# Designing a minibinder against a PanZ acetyltransferase domain

The target is a PanZ acetyltransferase (GNAT) domain-containing protein from Gammaproteobacteria.

Target sequence: MPLIVSEIPLSEASAETFSNVLKANPDLARAFAKAAESGDGRLFQGIFNAKPVALLRVISDPLIAGESAWRLSELVVHPATRKRGVGKEMVRQAGALLAPATLDSGPRW

Starting binder sequence: DLAEEIKKKGKTFEELRKYLKENYKSVYSYDYDEYFYIYDDNGELAAIIRFFKEDDKPNIRIFYL

All structures and changes in binding described here are computed predictions, and none has been checked by measurement.

## Leucine 65 to tryptophan

The binder's terminal Leu65 rests against target Leu75 and Trp109 and forms a backbone hydrogen bond with Lys83. Substituting tryptophan is predicted to produce weaker binding. The variant cannot be placed reliably on the target, perhaps because the indole is too bulky for this site. The starting sequence remains the working design.

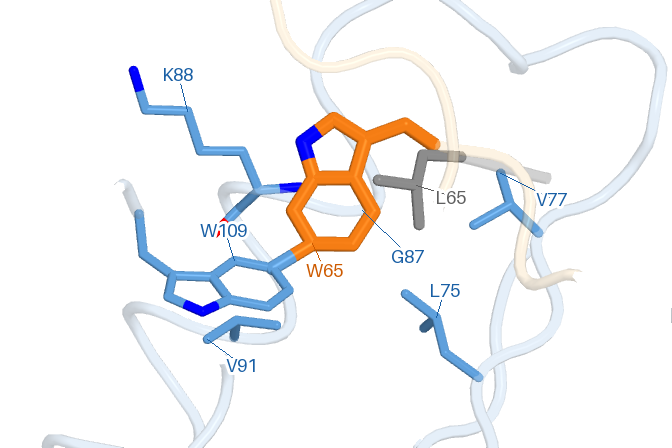
Leucine 65 to tryptophan near target Leu75, Val77 and Trp109, with the old side chain gray, the new one orange and target residues blue. Throughout, dashed lines are the polar contacts of just the one model drawn; the text follows the consensus of the predictions, so the two can differ.

## Arginine 50 to lysine

Arg50, on the binder's third strand, forms a salt bridge with target Glu74. The predicted affinity of the lysine variant comes out far ahead of the working design. Lysine keeps the bridge and adds hydrogen bonds to target Ser73, including its backbone. Its compact ammonium group probably fits between these partners better than arginine's broad guanidinium. Lys50 enters the working design.

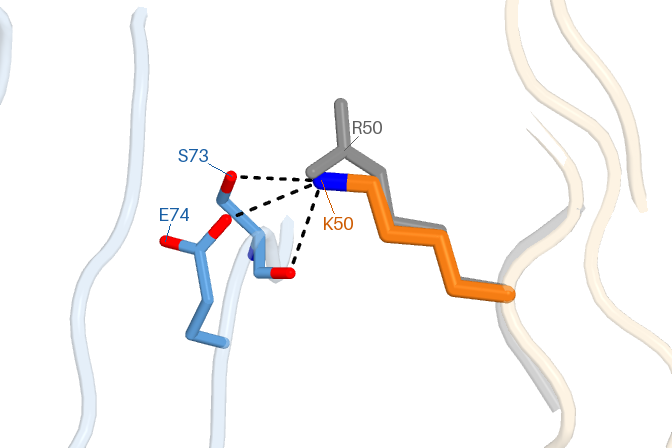
Arginine 50 to lysine, with target Ser73 and Glu74.

## Tyrosine 64 to glutamate

Tyr64, on the binder's fourth strand, lies against target Arg82. With glutamate here, binding is expected to decrease sharply. Glu64 keeps the contact and adds a salt bridge, but binder Tyr37 and Tyr39 lose their hydrogen bonds to the target backbone. An exposed ion pair may be poor compensation for those bonds and the aromatic surface. Tyr64 stays.

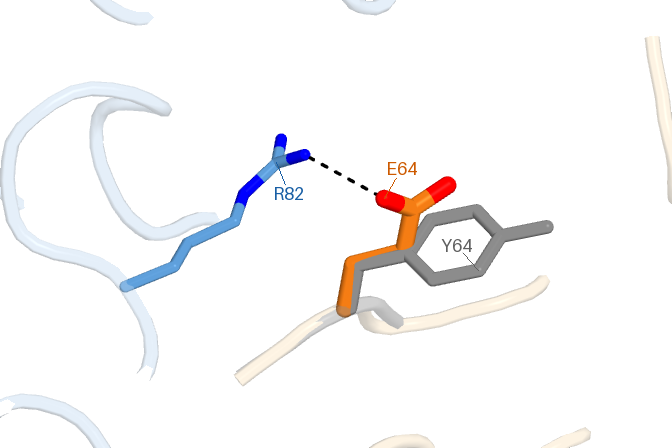
Tyrosine 64 to glutamate, beside target Arg82.

## Tyrosine 30 to glutamate and arginine 61 to phenylalanine

Tyr30, on the binder's first strand, touches target Asp61 and Arg71 and hydrogen bonds to Asp104. The binder's Arg61, on the fourth strand, lies along target Asp27, Leu28 and Ala31, pairing its charge with Asp27. Together, the substitutions produce weaker predicted binding and are discarded. Glu30 finds no lasting partner, while Phe61 keeps the packing and reaches Glu74 but cannot form the salt bridge. Either loss could be responsible.

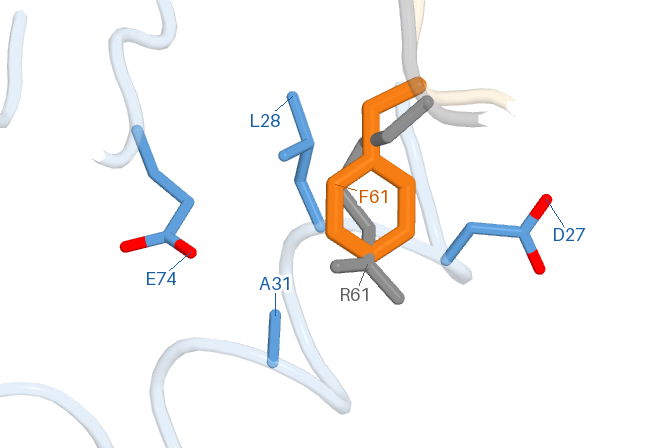
Arginine 61 to phenylalanine, with target Asp27, Leu28, Ala31 and Glu74.

## Glutamate 54 to aspartate

Glu54, on the binder's third strand, forms a salt bridge with Lys34 on a target helix. In predicted affinity, the aspartate variant falls behind the working design. Asp54 only grazes the lysine. It has the same charge but is a methylene shorter, so reach appears to matter, and glutamate is retained.

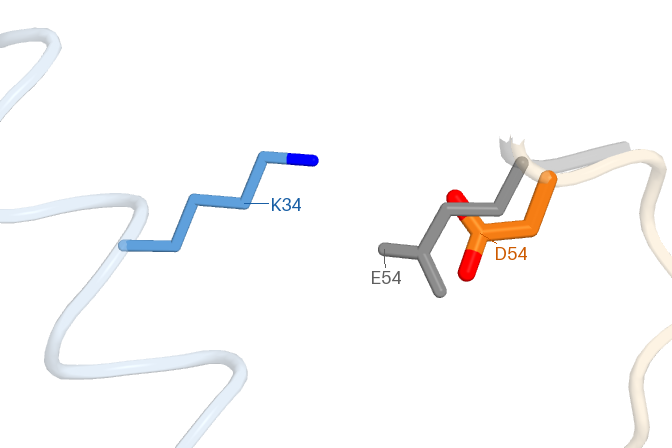
Glutamate 54 to aspartate, near target Lys34.

## Tyrosine 30 to leucine

This variant puts leucine in place of the binder tyrosine that contacts target Asp61, Arg71 and Asp104. Binding is expected to decrease relative to the working design. Leu30 makes no persistent contact, and binder Tyr28 slips off target Ser105. Lacking the ring's reach and its hydroxyl, leucine seems unable to engage the target in this setting. The working design is unchanged.

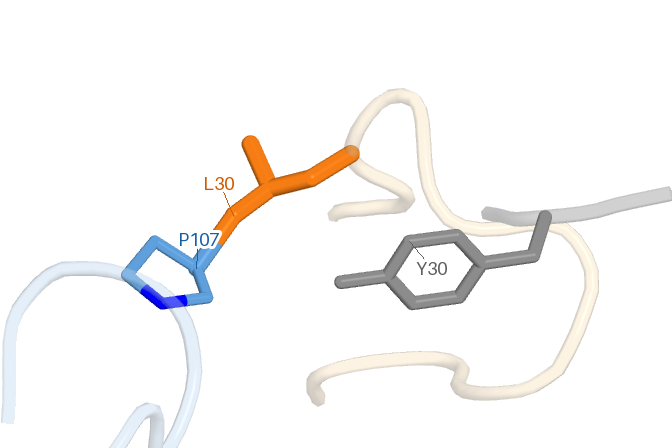
Tyrosine 30 to leucine near target Pro107, with the earlier binder overlaid on the new pose.

## Lysine 50 to glutamate

Binder Lys50 bonds with target Ser73 and Glu74. Reversing its charge with glutamate produces much weaker predicted binding, so lysine stays. No dependable model of the complex emerges. A carboxylate here would probably repel Glu74, and it cannot donate the hydrogen bonds that lysine supplies.

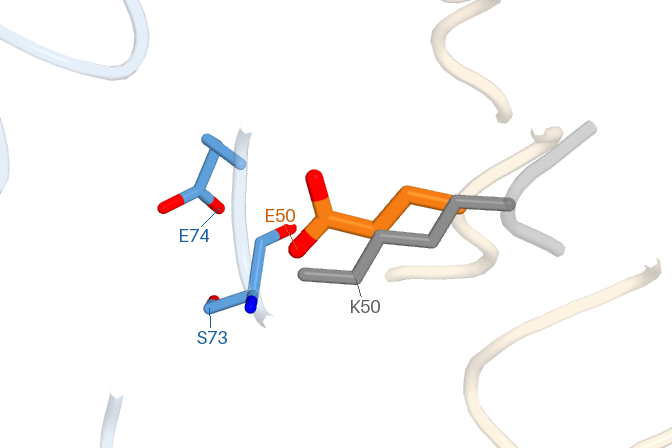
Lysine 50 to glutamate, overlaid on the earlier pose beside target Ser73 and Glu74.

## Tyrosine 28 to phenylalanine and tyrosine 30 to isoleucine

On the binder's first strand, Tyr28 lies over target Ser105 and Gly106, while Tyr30 meets Asp61, Arg71 and Asp104. The double variant's computed affinity trails that of the working design, and it is set aside. The binder shifts: Phe28 loses steady contact, Ile30 settles against target Pro107, and binder Tyr37 and Tyr39 give up their bonds to the target backbone. The original tyrosines may help hold the binder in position, although their effects cannot be separated here.

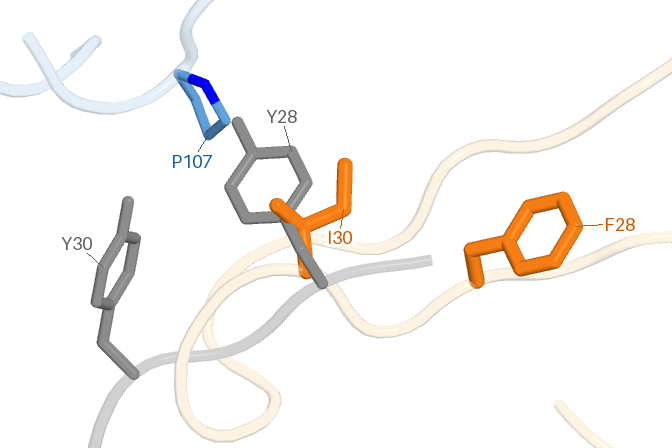
Tyrosine 28 to phenylalanine and tyrosine 30 to isoleucine near target Pro107, with the earlier binder overlaid on the new pose.

## Lysine 50 to serine

Serine offers a small, neutral, polar replacement for the binder lysine that engages target Ser73 and Glu74. Binding is expected to drop steeply. Ser50 holds neither partner, and the hydrogen bonds from binder Tyr37 and Tyr39 also disappear. Polarity alone seems insufficient at a site that favors length and positive charge. Lys50 is kept.

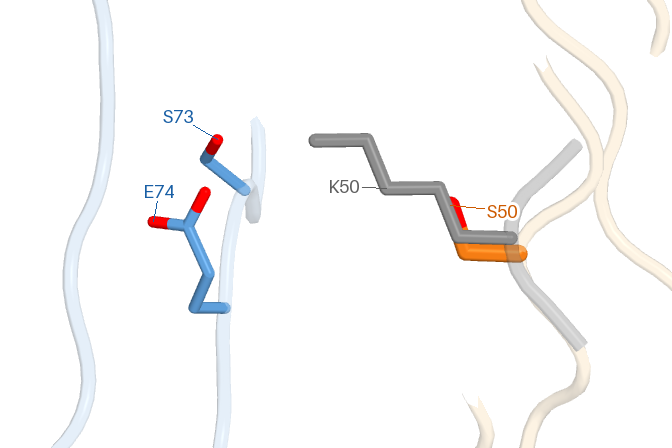
Lysine 50 to serine, with target Ser73 and Glu74.

## Tyrosine 39 to arginine and leucine 65 to phenylalanine

Tyr39, on the binder's second strand, leans on target Arg108 and hydrogen bonds to its backbone. Binder Leu65 contacts target Leu75, Lys83 and Trp109. This pair of substitutions yields far weaker predicted binding, and neither is adopted.

Phe65 preserves leucine's contacts and adds Gly87, but Arg39 merely brushes Pro107 and Arg108. Binder Tyr35 and Tyr37 lose their bonds to the target backbone, and Ile48 leaves Trp109. Either a positive charge near Arg108 or extra bulk at position 65 could unsettle this region.

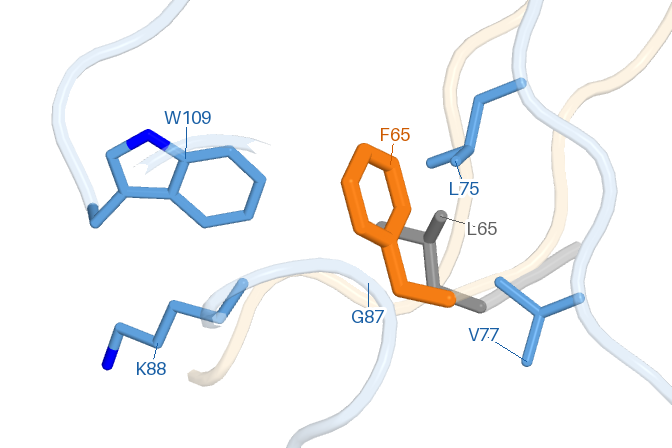
Leucine 65 to phenylalanine, with target Leu75, Val77, Gly87, Lys88 and Trp109.

## Tyrosine 30 to lysine

Binder Tyr30 sits among charged target residues, Asp61, Arg71 and Asp104. The lysine variant comes out far behind the working design in predicted affinity. Lys30 pairs stably with neither aspartate, and binder Tyr28 and Tyr39 lose packing. A flexible chain may be a poor substitute for the ring, with Arg71 possibly offsetting the attraction of the acids. The substitution is dropped.

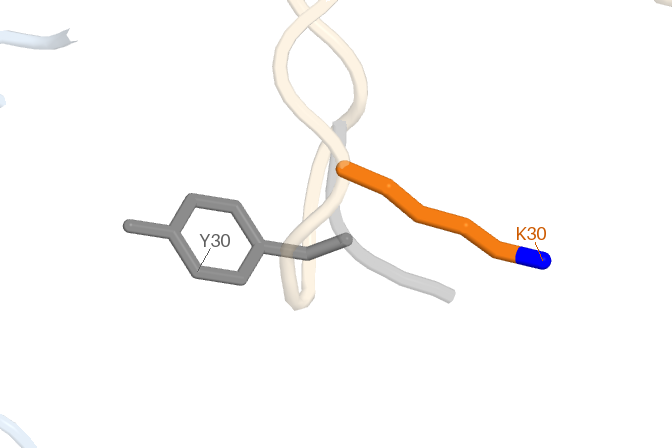
Tyrosine 30 to lysine, with the earlier binder overlaid on the new pose.

## Tyrosine 28 to leucine and tyrosine 64 to glutamate

Binder Tyr28 covers target Ser105 and Gly106, and Tyr64 rests on Arg82. With both replaced, binding is expected to decrease, so both tyrosines stay. Leu28 has no stable contact, while Glu64 again forms a salt bridge with Arg82. The predicted penalty is milder than for Glu64 alone, which the contacts do not clearly explain.

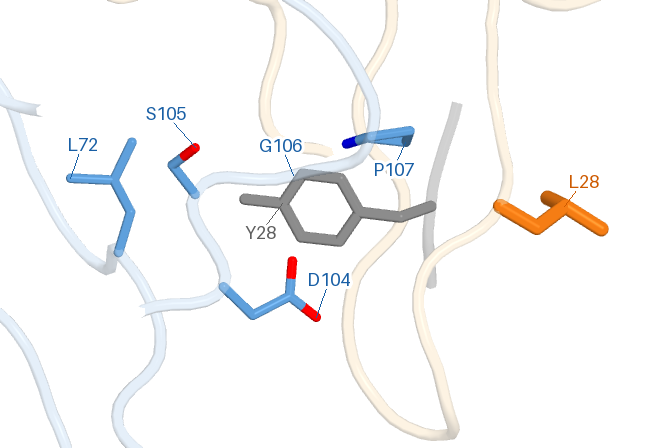
Tyrosine 28 to leucine, with target Leu72 and the stretch from Asp104 to Pro107.

## Tyrosine 37 to arginine and tyrosine 39 to phenylalanine

These second-strand binder tyrosines hydrogen bond to the target backbone, Tyr37 at Ser105 and Tyr39 at Arg108, and lie against Pro107 and Arg108 respectively. Replacing both produces much weaker predicted binding. Arg37 only skims the target loop, and Phe39, lacking a hydroxyl, makes no sustained contact. The loop seems to favor rings that also donate hydrogen bonds, though neither substitution is tested alone. The working design keeps both tyrosines.

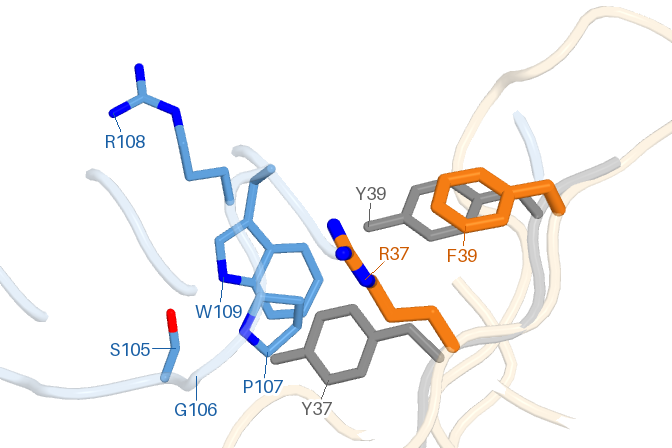
Tyrosine 37 to arginine and tyrosine 39 to phenylalanine, along target Ser105 to Trp109.

## Tyrosine 30 to arginine

Here arginine replaces the binder tyrosine that touches target Asp61 and Arg71 and bonds to Asp104. Set against the working design, its predicted affinity is lower. Arg30 forms a salt bridge with Asp61 but lies against the like-charged Arg71, and the Asp104 bond is gone. Binder Tyr28 also loses its packing. These costs probably outweigh the new bridge, and arginine is not adopted.

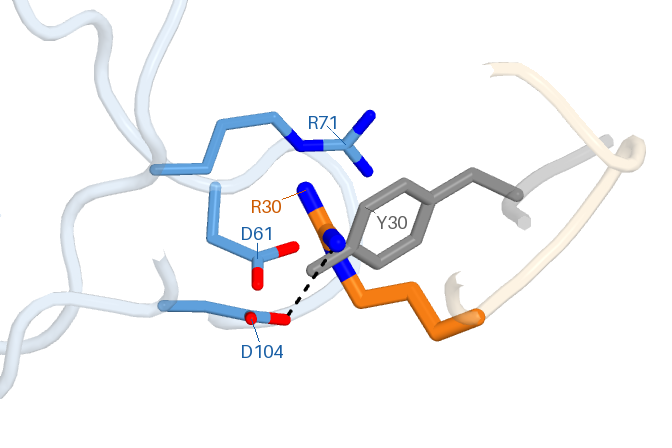
Tyrosine 30 to arginine near target Asp61, Arg71 and Asp104, with the earlier binder overlaid on the new pose.

## Glycine 43 to alanine

Gly43, in a binder loop, uses its backbone to hydrogen bond with target Arg108. With alanine here, binding is expected to decrease. The bond is lost, and Ala43 makes only glancing contact. Glycine can adopt backbone angles that are unfavorable for other residues, and this loop may need them to reach Arg108. Gly43 remains.

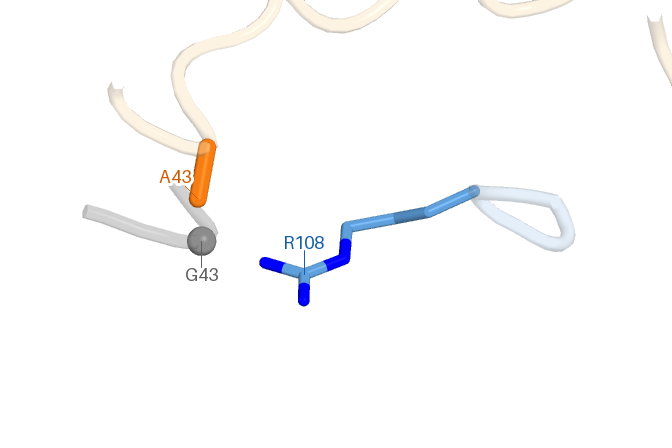
Glycine 43 to alanine near target Arg108, with the earlier binder overlaid on the new pose.

## Lysine 50 to threonine and arginine 61 to tyrosine

Binder Lys50 engages target Ser73 and Glu74, while binder Arg61 contacts Asp27, Leu28 and Ala31. The two substitutions produce far weaker predicted binding and are rejected. The complex cannot be modelled with confidence. Both remove a positive charge that faces a target acid. The serine variant suggests that losing Lys50 could suffice, but the share due to Tyr61 is unknown.

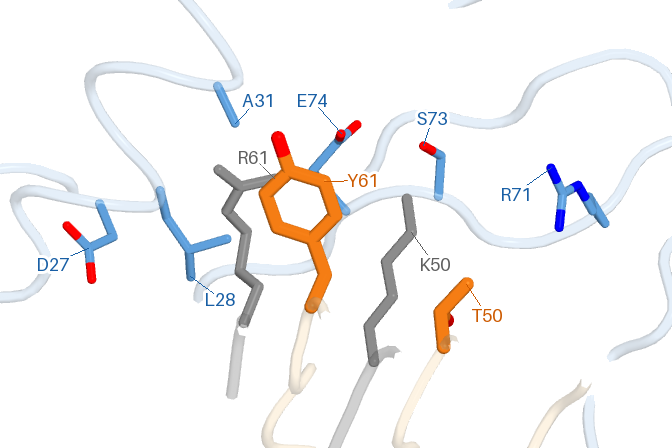
Lysine 50 to threonine and arginine 61 to tyrosine, with target Asp27, Leu28, Ala31, Ser73 and Glu74.

## Tyrosine 30 to leucine and aspartate 31 to glycine

Binder Tyr30 contacts target Asp61, Arg71 and Asp104, whereas its loop neighbor Asp31 has no steady target partner. The predicted affinity of this double variant comes out ahead of the working design, and both substitutions are carried forward.

Leu30 now nestles against Arg71, Asp104 and Ser105 and hydrogen bonds to Arg71 through its backbone. Binder Tyr28 gains a hydrogen bond to Asp104 and contact with Pro107, while Gly31 itself only brushes Pro62 and Arg71. Leucine alone was unfavorable, so glycine makes the difference in this pairing, perhaps by letting the backbone bend toward the target or by removing a charge near its aspartates. Glycine's effect without leucine is untested.

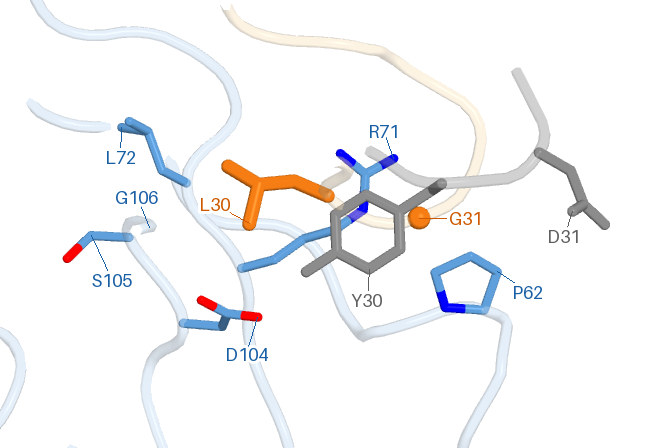
Tyrosine 30 to leucine and aspartate 31 to glycine near target Pro62, Arg71, Asp104 and Ser105, with the earlier binder overlaid on the new pose.

## Lysine 50 to glutamate and glutamate 54 to alanine

On the binder's third strand, Lys50 bonds with target Ser73 and Glu74, and Glu54 pairs with Lys34. With both substituted, binding is expected to fall far below that of the working design, which is retained. No reliable bound arrangement is found. Neither salt bridge can survive these changes, and since Glu50 alone was already very damaging, the cost of Ala54 cannot be judged.

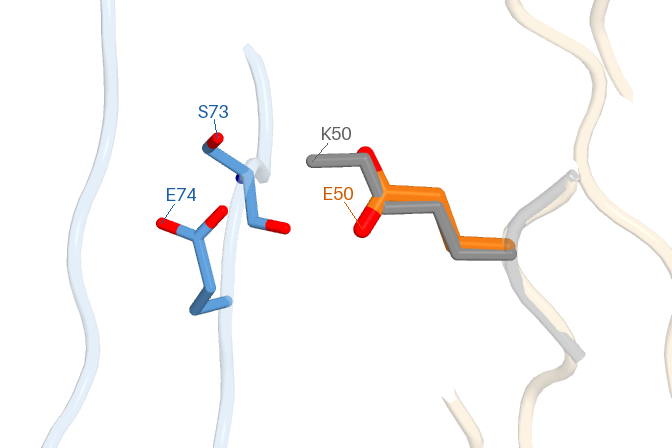
Lysine 50 to glutamate, overlaid on the earlier pose beside target Ser73 and Glu74.

## The resulting design

The best design overall carries three substitutions: tyrosine 30 to leucine, aspartate 31 to glycine and arginine 50 to lysine. It is predicted to bind much more tightly than the starting sequence, and its interface is modelled with confidence.

Final binder sequence: DLAEEIKKKGKTFEELRKYLKENYKSVYSLGYDEYFYIYDDNGELAAIIKFFKEDDKPNIRIFYL

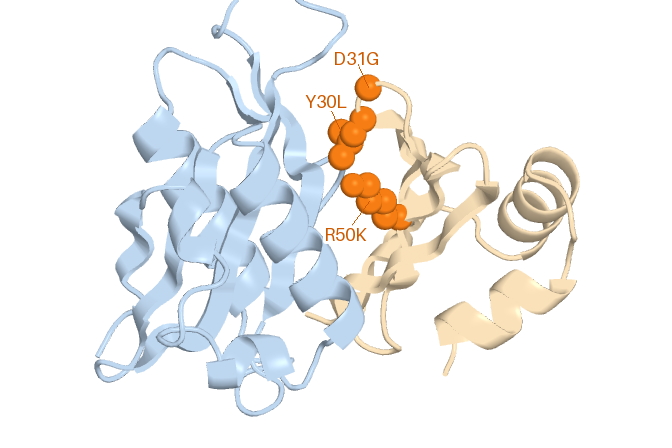
The final complex, with the target pale blue, the binder pale orange and side chains that differ from the start as orange spheres.

## What this target wants from a binder

The predictions most clearly favor lysine at binder position 50, where it reaches both Ser73 and Glu74 of the target. Arginine serves less well, and short or acidic side chains fare very poorly. They also favor a full-length glutamate at 54 for target Lys34 and, on less direct evidence, arginine at 61 for target Asp27.

Along target Asp104 to Arg108, the favored design places hydrogen-bonding tyrosines at binder positions 28, 37 and 39, with glycine at 43. Position 30 depends on its neighbor: tyrosine is preferred beside Asp31, but leucine with Gly31 does better still. Charged residues at 30 bring no benefit.

The nonpolar contacts come largely from binder Leu45, Ile48 and Leu65 around target Trp109, and from Phe63 against target Leu28 and Leu75. Of these, only position 65 is varied, and leucine is favored over tryptophan. Tyrosine is likewise preferred to glutamate at 64.

Overall, the predictions argue against adding bulk at the terminus, shortening the charged anchors, or trading a well-placed tyrosine for a new salt bridge.